Client: The target is the NlpC/P60 domain-containing protein from Alphaproteobacteria, and the binder is a nanobody; both are numbered sequentially along the chains shown.
Target sequence: MSHWSARYVGIPFADHGRDQMGCDCYGLVRLVYRHECGILLPDYQGYGSAEEHAEIAALISGAAAGPDWMPCPGDRPFDLVVFRRGRLATHVGVVVAPGVMLHMVEEDCAKVERIAGPWASRCIGSWRHRELAAS
Starting nanobody, our first reference: DVQLVESGGGLVQPGGSLRLSCAASGDIFTPPRMGWYRQAPGKQRELVATILKFGTANYADSVKGRFTISRDNAKNTVYLQMNSLRPEDTAVYYCNAVLIVSRDALGQYWGQGTLVTVSS

Predicted complex (target, then binder):
């Protein structure tokens, strides 16, 4: 059983945050990928005060158009699950185990939660990073 | 000054086995990712296997079921157990480690390689 997710639980929400003192939704994903996978995901800090959904939309556009991400069932550690939260995809979590994600709860903190009920109904897809997939 | 030192290569008959080792030396933190790549004559270097610090492994399709990657984090050492070797596995095998070098940068480090020859 992996305990890697435990060190991230409780990191407070911080708009545009990218470290253990505070993260936003994508910032948490970026932190996890650097520390656990040795992968530097793109940093979209150039989006002024815009909401984080632009960063997630950029990630999805990269997955749809680029070589780094592959659609997947979302059942392995470090798979990303993406959720609709308005007219755009605006939320992302990192799979810890099948049906369970680590994600940042806006204006609260990072939590491990089941992908059930409202989260399951809002899920628009899951993606696996190419460097974590078979060739 | 990080160094990766491979060992365990050699000549083996088809169907045989070898175990490669690679130790990362230097004053370093546990690498988030280590792996093995190989390069056969006249071909590009290709991924063989990678392993994350908690044991999640990934394999090239050509070696699945025959090769097993593992690591010992206390020694910063990665291993490749190669079973059921075939002539097409003949290559120089390179160790790779990905390290966190700063808050915004990763470093990749490579060994000099160890030759594996599979022939009768």
């Amino acid at each position: 059983m992996s305990h890697w997710s435990a060190r991230y639980v409780g990191i407070p929400f911080a708009d545009h945050g990218r470290d253990q003192m505070g993260c936003d939704c994508y910032g948490l994903v970026r932190l996890v990928y650097r520390h656990e996978c040795g992968i530097l995901l793109p940093d979209y800090q150039g989006y002024g005060s815009a909401e984080e959904h632009a960063e997630i939309a950029a990630l999805i556009s990269g997955a749809a158009a680029g070589p780094d991400w592959m659609p997947c069932p979302g059942d392995r550690p470090f798979d990303l699950v993406v959720f609709r939260r308005g007219r755009l995809a605006t939320h992302v979590g990192v799979v810890v185990a099948p049906g369970v994600m680590l994600h940042m709860v806006e204006e609260d903190c990072a939590k491990v939660e089941r992908i059930a009920g409202p989260w399951a109904s809002r899920c628009i897809g899951s993606w696996r990073h190419r460097e974590l997939a078979a060739s | 000054d990080v160094q990766l030192v491979e060992s365990g290569g050699g000549l083996v008959q088809p169907g045989g086995s070898l175990r490669l080792s690679c130790a990362a030396s230097g004053d370093i933190f546990t690498p988030p990712r280590m792996g093995w790549y190989r390069q056969a004559p006249g071909k590009q270097r290709e991924l063989v296997a990678t392993i994350l610090k908690f044991g999640t492994a990934n394999y090239a399709d050509s070696v699945k079921g025959r090769f097993t990657i593992s690591r010992d984090n206390a020694k910063n050492t990665v291993y490749l157990q190669m079973n059921s070797l075939r002539p097409e596995d003949t290559a120089v095998y390179y160790c790779n480690a990905v390290l966190i070098v700063s808050r915004d940068a990763l470093g990749q480090y490579w060994g000099q390689g160890t030759l594996v020859t599979v022939s009768s």
Every structure and every binding effect discussed here is computed by a model, not measured in a laboratory.

Client: The first step combines R33Y in CDR1, T50I in CDR2 and L106E in CDR3. How does it fare?

Consultant: It is predicted to bind more weakly, so the reference stays as it is. R33Y swaps a positive charge for an aromatic ring, T50I makes a polar side chain greasy, and L106E puts a negative charge where there was a hydrophobic one. The model cannot place any of these three residues reliably on the target, before or after, so the contacts offer no explanation.

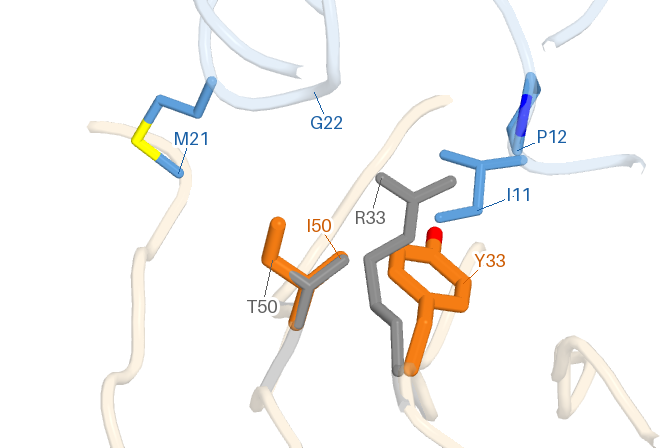
Close-up of R33Y and T50I, with the old binder laid onto the new pose: old side chains gray, new ones orange, target residues I11, P12, M21 and G22 blue. The close-ups each come from a single predicted structure, whose polar contacts are dashed; only those that persist from model to model count as bonds in the text.

Client: From the same reference, what about R33N in CDR1 with K53E and N58V in CDR2?

Consultant: The modelled interface deteriorates, and the reference is unchanged. R33N removes a positive charge, K53E reverses one, and N58V trades a polar amide for a hydrophobic side chain. The binding pose is still too uncertain to say what any of them touches, so the cause stays open.

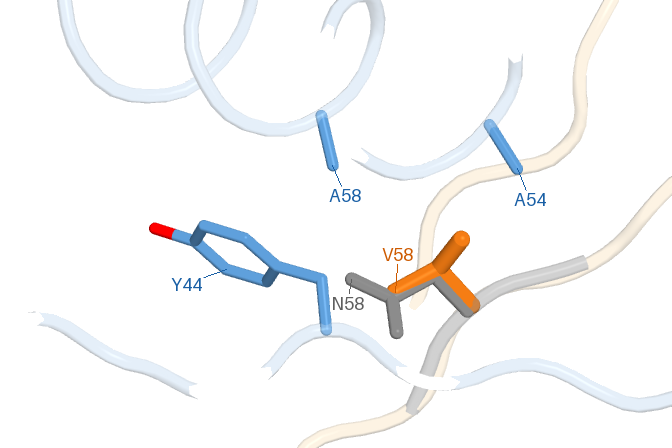
Close-up of N58V, with the old binder laid onto the new pose, near target residues Y44, A54 and A58.

Client: The next step is a single mutation, F54S in CDR2. A large aromatic ring becomes a small polar side chain. What happens?

Consultant: Predicted affinity increases greatly, and F54S enters the reference. F54 had no dependable placement; S54 now rests against target W4 and F78, in a pose the model can define. Since this mutation stands alone, the gain is its own. A likely reason is size: serine may fit where the bulky phenylalanine does not.

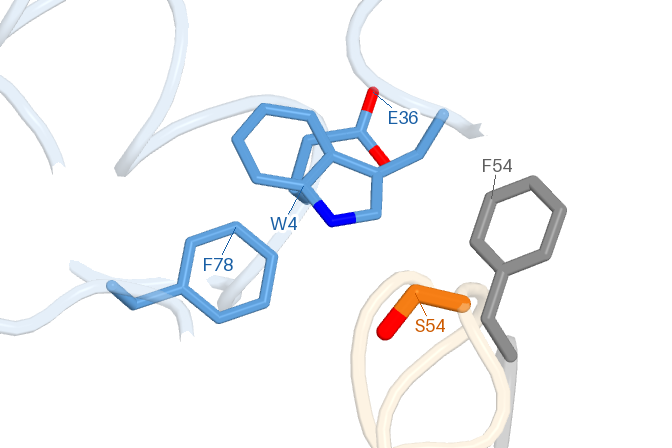
Close-up of F54S with target residues W4, E36 and F78.

Client: With S54 in place, the following step joins P32V in CDR1, L52F in CDR2 and R103Q in CDR3.

Consultant: That combination is predicted to be severely damaging, and it is not kept. In the reference, P32 lies against target H35 and G38, L52 against target C37, F78 and L132, and the backbone of R103 hydrogen-bonds with target R34. With all three changed, the model no longer settles on a dependable pose. The step alone cannot say which mutation is responsible.

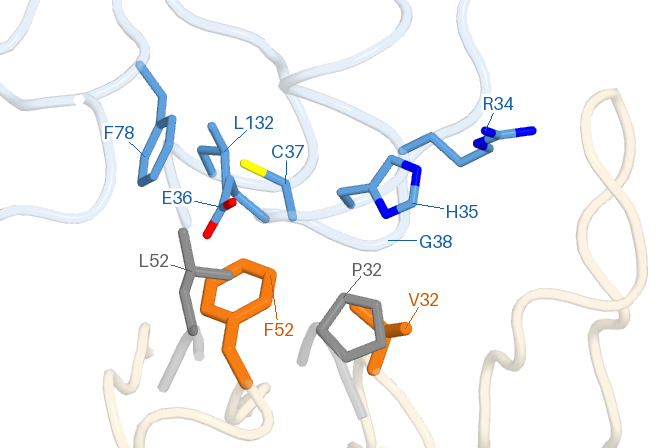
Close-up of P32V and L52F with target residues R34, H35, E36, C37, G38, F78 and L132.

Client: Then take L52F by itself, on the same reference.

Consultant: Alone, it is also predicted to bind far more weakly, and the reference keeps L52. The leucine's contacts with target C37, F78 and L132 are no longer reliably modelled once phenylalanine replaces it. Both side chains are hydrophobic, so the larger, rigid ring is the likelier problem. L52F is therefore enough to cause a large loss, while P32V and R103Q remain unjudged.

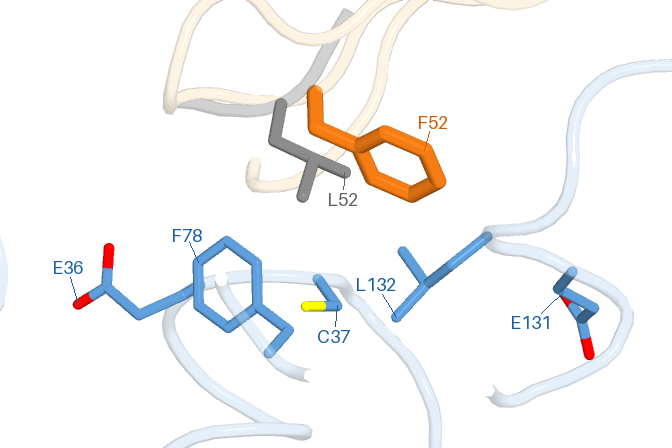
Close-up of L52F with target residues E36, C37, F78, E131 and L132.

Client: Next come Y59F at the end of CDR2, and V98I and L106F in CDR3. All three keep or add hydrophobic character.

Consultant: Predicted affinity decreases sharply, so none is carried forward. Yet most contacts survive. F59 stays at the margin, near target A134 and now S135; I98 still meets target G38, as V98 did; F106 keeps L106's contacts with target G38, I39 and L40 and adds R34. Elsewhere, S54 loses its contact with target F78. That seems too little to explain so large a drop, and the three mutations cannot be separated.

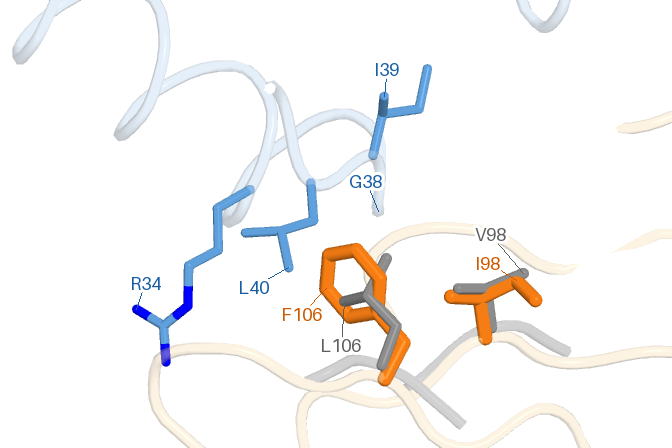
Close-up of V98I and L106F with target residues R34, G38, I39 and L40.

Client: And R33Y in CDR1, N58L in CDR2 and L106K in CDR3, again on the reference with S54?

Consultant: This is predicted to be highly damaging, and the reference stands. Before the change, R33 forms a salt bridge with target E131, N58 lies against target A133, and L106 covers target G38, I39 and L40. Afterwards none of the three has a dependable position. Tyrosine cannot replace arginine's charge, which may contribute, but the step does not divide the blame.

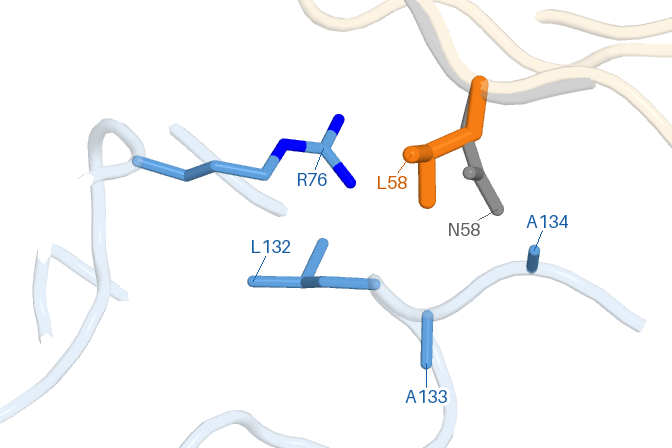
Close-up of N58L, with the variant laid onto the earlier design's pose, near target residues R76, L132, A133 and A134.

Client: Now F29G in CDR1, T56N in CDR2 and G107E in CDR3.

Consultant: As a set they are tolerated: the prediction hardly moves, and the reference is not replaced. Positions 29 and 107 make no lasting contact with the target before or after, which probably explains the small effect. T56 only grazes target R76, P77 and F78, and N56 grazes just the first two. Around them, R103 gains contact with target R34, while P32 loses H35 and S54 loses F78.

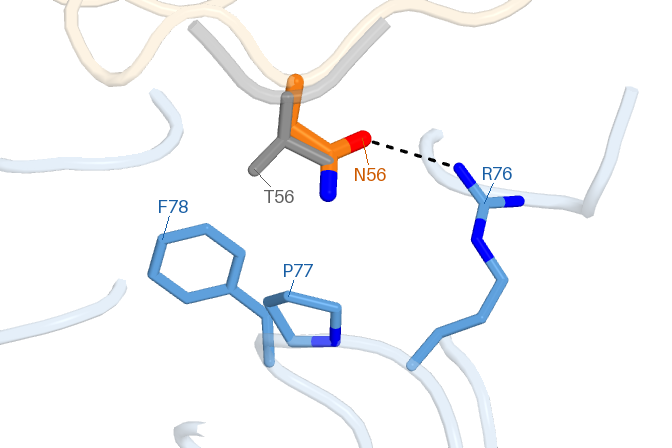
Close-up of T56N with target residues R76, P77 and F78.

Client: The next step revisits position 54 with S54H, alongside N58G in CDR2 and R103T in CDR3.

Consultant: The trio is predicted to bind more weakly, and S54 remains in the reference. H54 keeps target W4, gives up F78, and gains both contact and a hydrogen bond with target E36. G58 has only a slight touch on target L132 and A133, where N58 sat firmly against A133. T103 preserves the backbone hydrogen bond with target R34. R33 also gains a hydrogen bond to the backbone of target C37, but P32 loses H35 and I100 loses R34. The new polar contacts apparently do not repay what is lost.

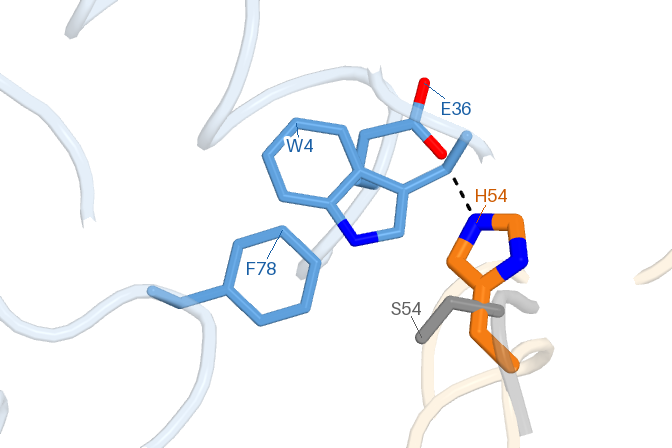
Close-up of S54H with target residues W4, E36 and F78.

Client: What do T30I in CDR1, A57P in CDR2 and V98I in CDR3 do together?

Consultant: The modelled interface improves, and all three join F54S in the reference. I30 makes no lasting contact, just like T30. P57 gains a backbone hydrogen bond with target R76, which A57 merely brushed. I98 stays against target G38, and P32 now also reaches target E36. The added bond at 57 may help, though the step does not isolate it. V98I also featured in a losing set, so its effect is not settled by either step.

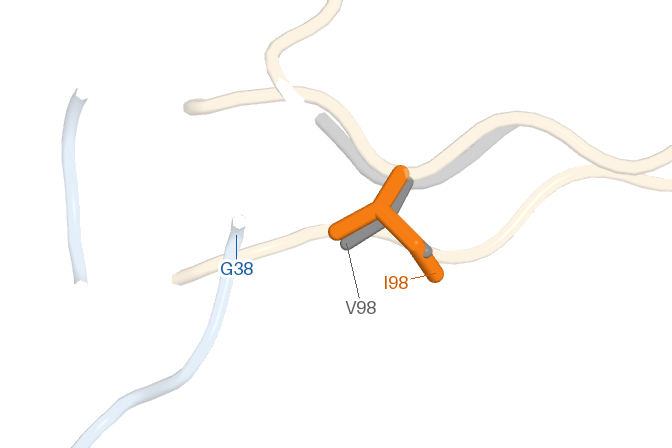
Close-up of V98I with target residue G38.

Client: On that updated reference, S102M is tried alone in CDR3. It exchanges a small polar side chain for a long, flexible hydrophobic one.

Consultant: It is predicted to be damaging, so S102 stays. Both S102 and M102 lie at the edge of target R34, without real packing. The one other recorded change is that P32 loses target E36. Those contacts do not clearly account for the decline, but the mutation stands alone, so the loss belongs to it.

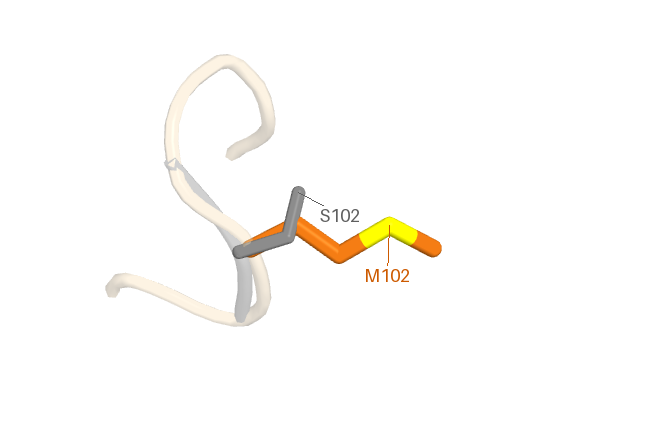
Close-up of S102M, with no target residue close enough to be drawn.

Client: Next, T56I in CDR2 with I100V and Q108N in CDR3.

Consultant: Predicted affinity increases again, and the three mutations enter the reference. I56 settles against target P77 and F78, which T56 only grazed. V100 retains I100's contacts with target R34 and H35, and position 108 touches nothing consistently in either form. The greasier side chain at 56 is a plausible source of the gain, but this step cannot prove it.

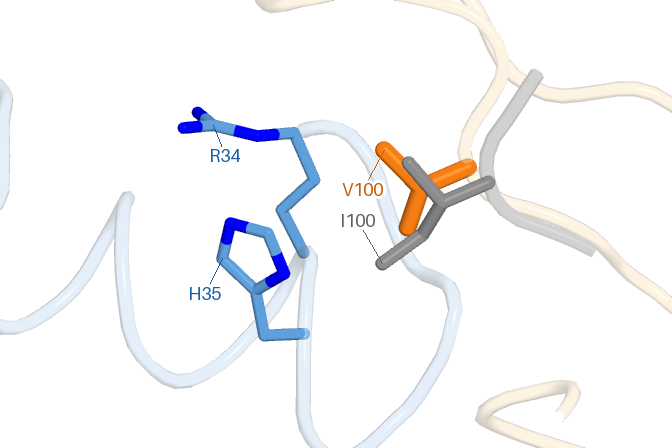
Close-up of I100V with target residues R34 and H35.

Client: What if R33F in CDR1, N58T in CDR2 and A105Y in CDR3 are added?

Consultant: The prediction is a large loss of affinity, and all three are dropped. R33 currently hydrogen-bonds to the backbone of target G38 and forms a salt bridge with target E131. N58 hydrogen-bonds to the backbone of target A133, while A105 just reaches L40. None of these contacts can be placed dependably in the variant. Phenylalanine cannot make arginine's salt bridge, a likely part of the problem, though the other two mutations may share it.

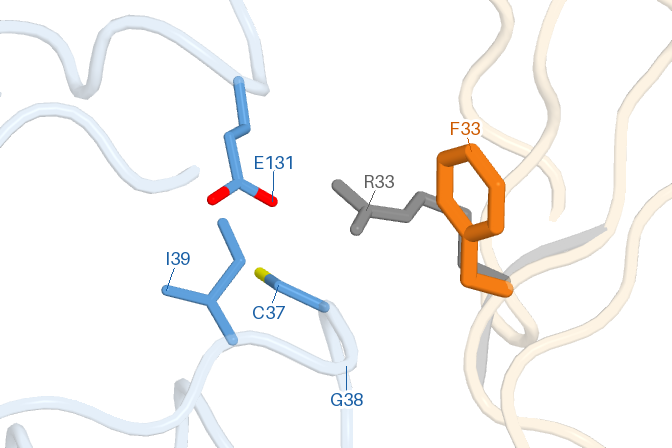
Close-up of R33F, with the variant laid onto the earlier design's pose, near target residues C37, G38, I39 and E131.

Client: Then V100I alone, which restores the earlier isoleucine in CDR3?

Consultant: It makes practically no difference to the prediction, and the reference keeps V100. Either side chain lies against target R34 and H35; only P32's contact with target E36 disappears. The two are similar enough in shape and character to be interchangeable here. It follows that I100V probably added little to the earlier gain, leaving T56I, Q108N or both as the likelier contributors.

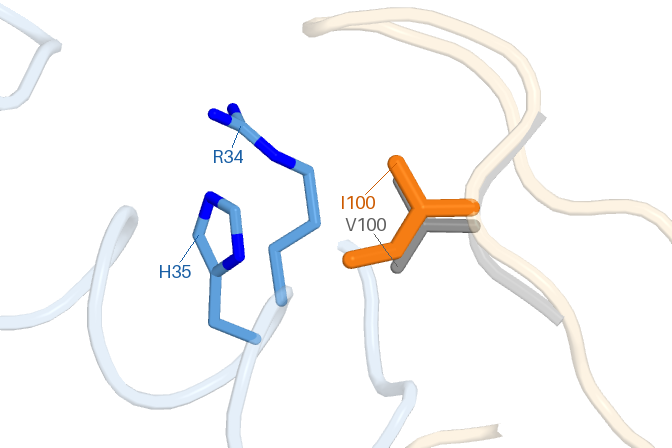
Close-up of V100I with target residues R34 and H35.

Client: And P32S in CDR1, P57Y in CDR2 and I98A in CDR3?

Consultant: Together they are predicted to weaken binding greatly, so the reference is retained. P32 lies against target H35, E36 and G38; S32 instead hydrogen-bonds to the backbone of R34 and H35. Y57 loses even P57's light touch on target R76, while A98 still meets G38. Nearby, K53 trades its salt bridge with target E36 for simple packing. R33 gains a hydrogen bond to the backbone of target C37, and N58 shifts its own from A133 to L132. The lost salt bridge may matter, but the three mutations remain entangled.

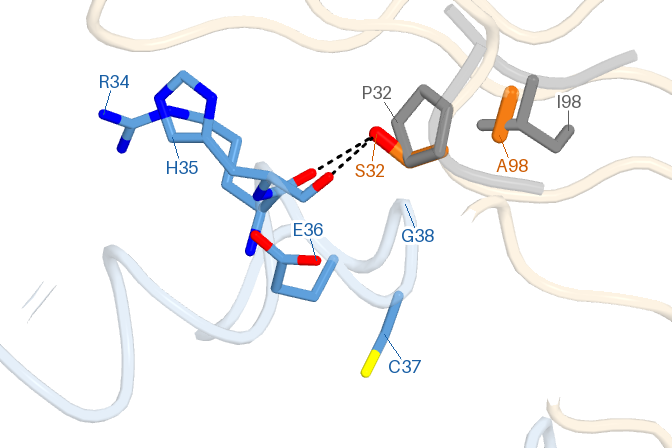
Close-up of P32S and I98A with target residues R34, H35, E36, C37 and G38.

Client: Which design stands at the end?

Consultant: The reference carrying T30I, F54S, T56I, A57P, V98I, I100V and Q108N. It is predicted to bind far more tightly than the starting nanobody, with moderate confidence in the modelled interface.
Final nanobody: DVQLVESGGGLVQPGGSLRLSCAASGDIFIPPRMGWYRQAPGKQRELVATILKSGIPNYADSVKGRFTISRDNAKNTVYLQMNSLRPEDTAVYYCNAILVVSRDALGNYWGQGTLVTVSS

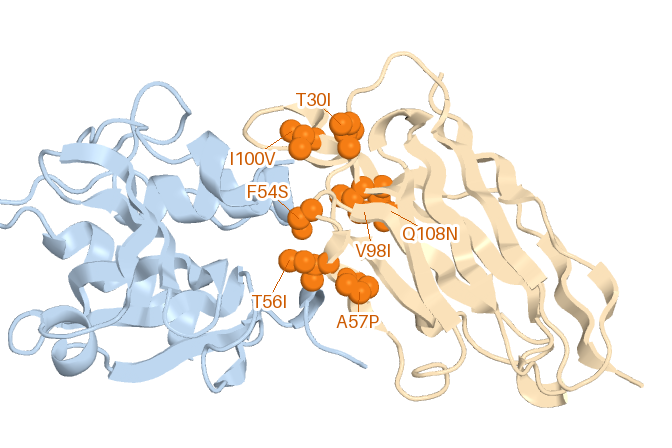
The whole final complex, with the target pale blue, the nanobody pale orange, and the side chains that differ from the start shown as orange spheres.

Client: So what does this target want from a binder?

Consultant: The predictions favor a snug hydrophobic core framed by well-placed charges. The clearest lessons come from single mutations: leucine at 52, against target C37, F78 and L132, rather than phenylalanine; small serine at 54, beside target W4, rather than phenylalanine; and serine rather than methionine at 102. At 100, valine and isoleucine serve equally well against target R34 and H35.

The rest is less certain, because mutations came in groups. Arginine at 33 suits target E131, and every set replacing it loses. Lysine at 53 pairs with target E36, and D104 with target R30, so reversing those charges looks unwise. Asparagine at 58 can hydrogen-bond to the backbone of target A133; valine, leucine, glycine and threonine there all appear in losing sets. Leucine at 106 covers target G38, I39 and L40, and sets bringing a charge or a larger ring there fare worse. Proline at 32 and isoleucine at 98 fit around target G38, while isoleucine at 56 meets P77 and F78. Positions 29 and 107, away from the contacts, look more forgiving.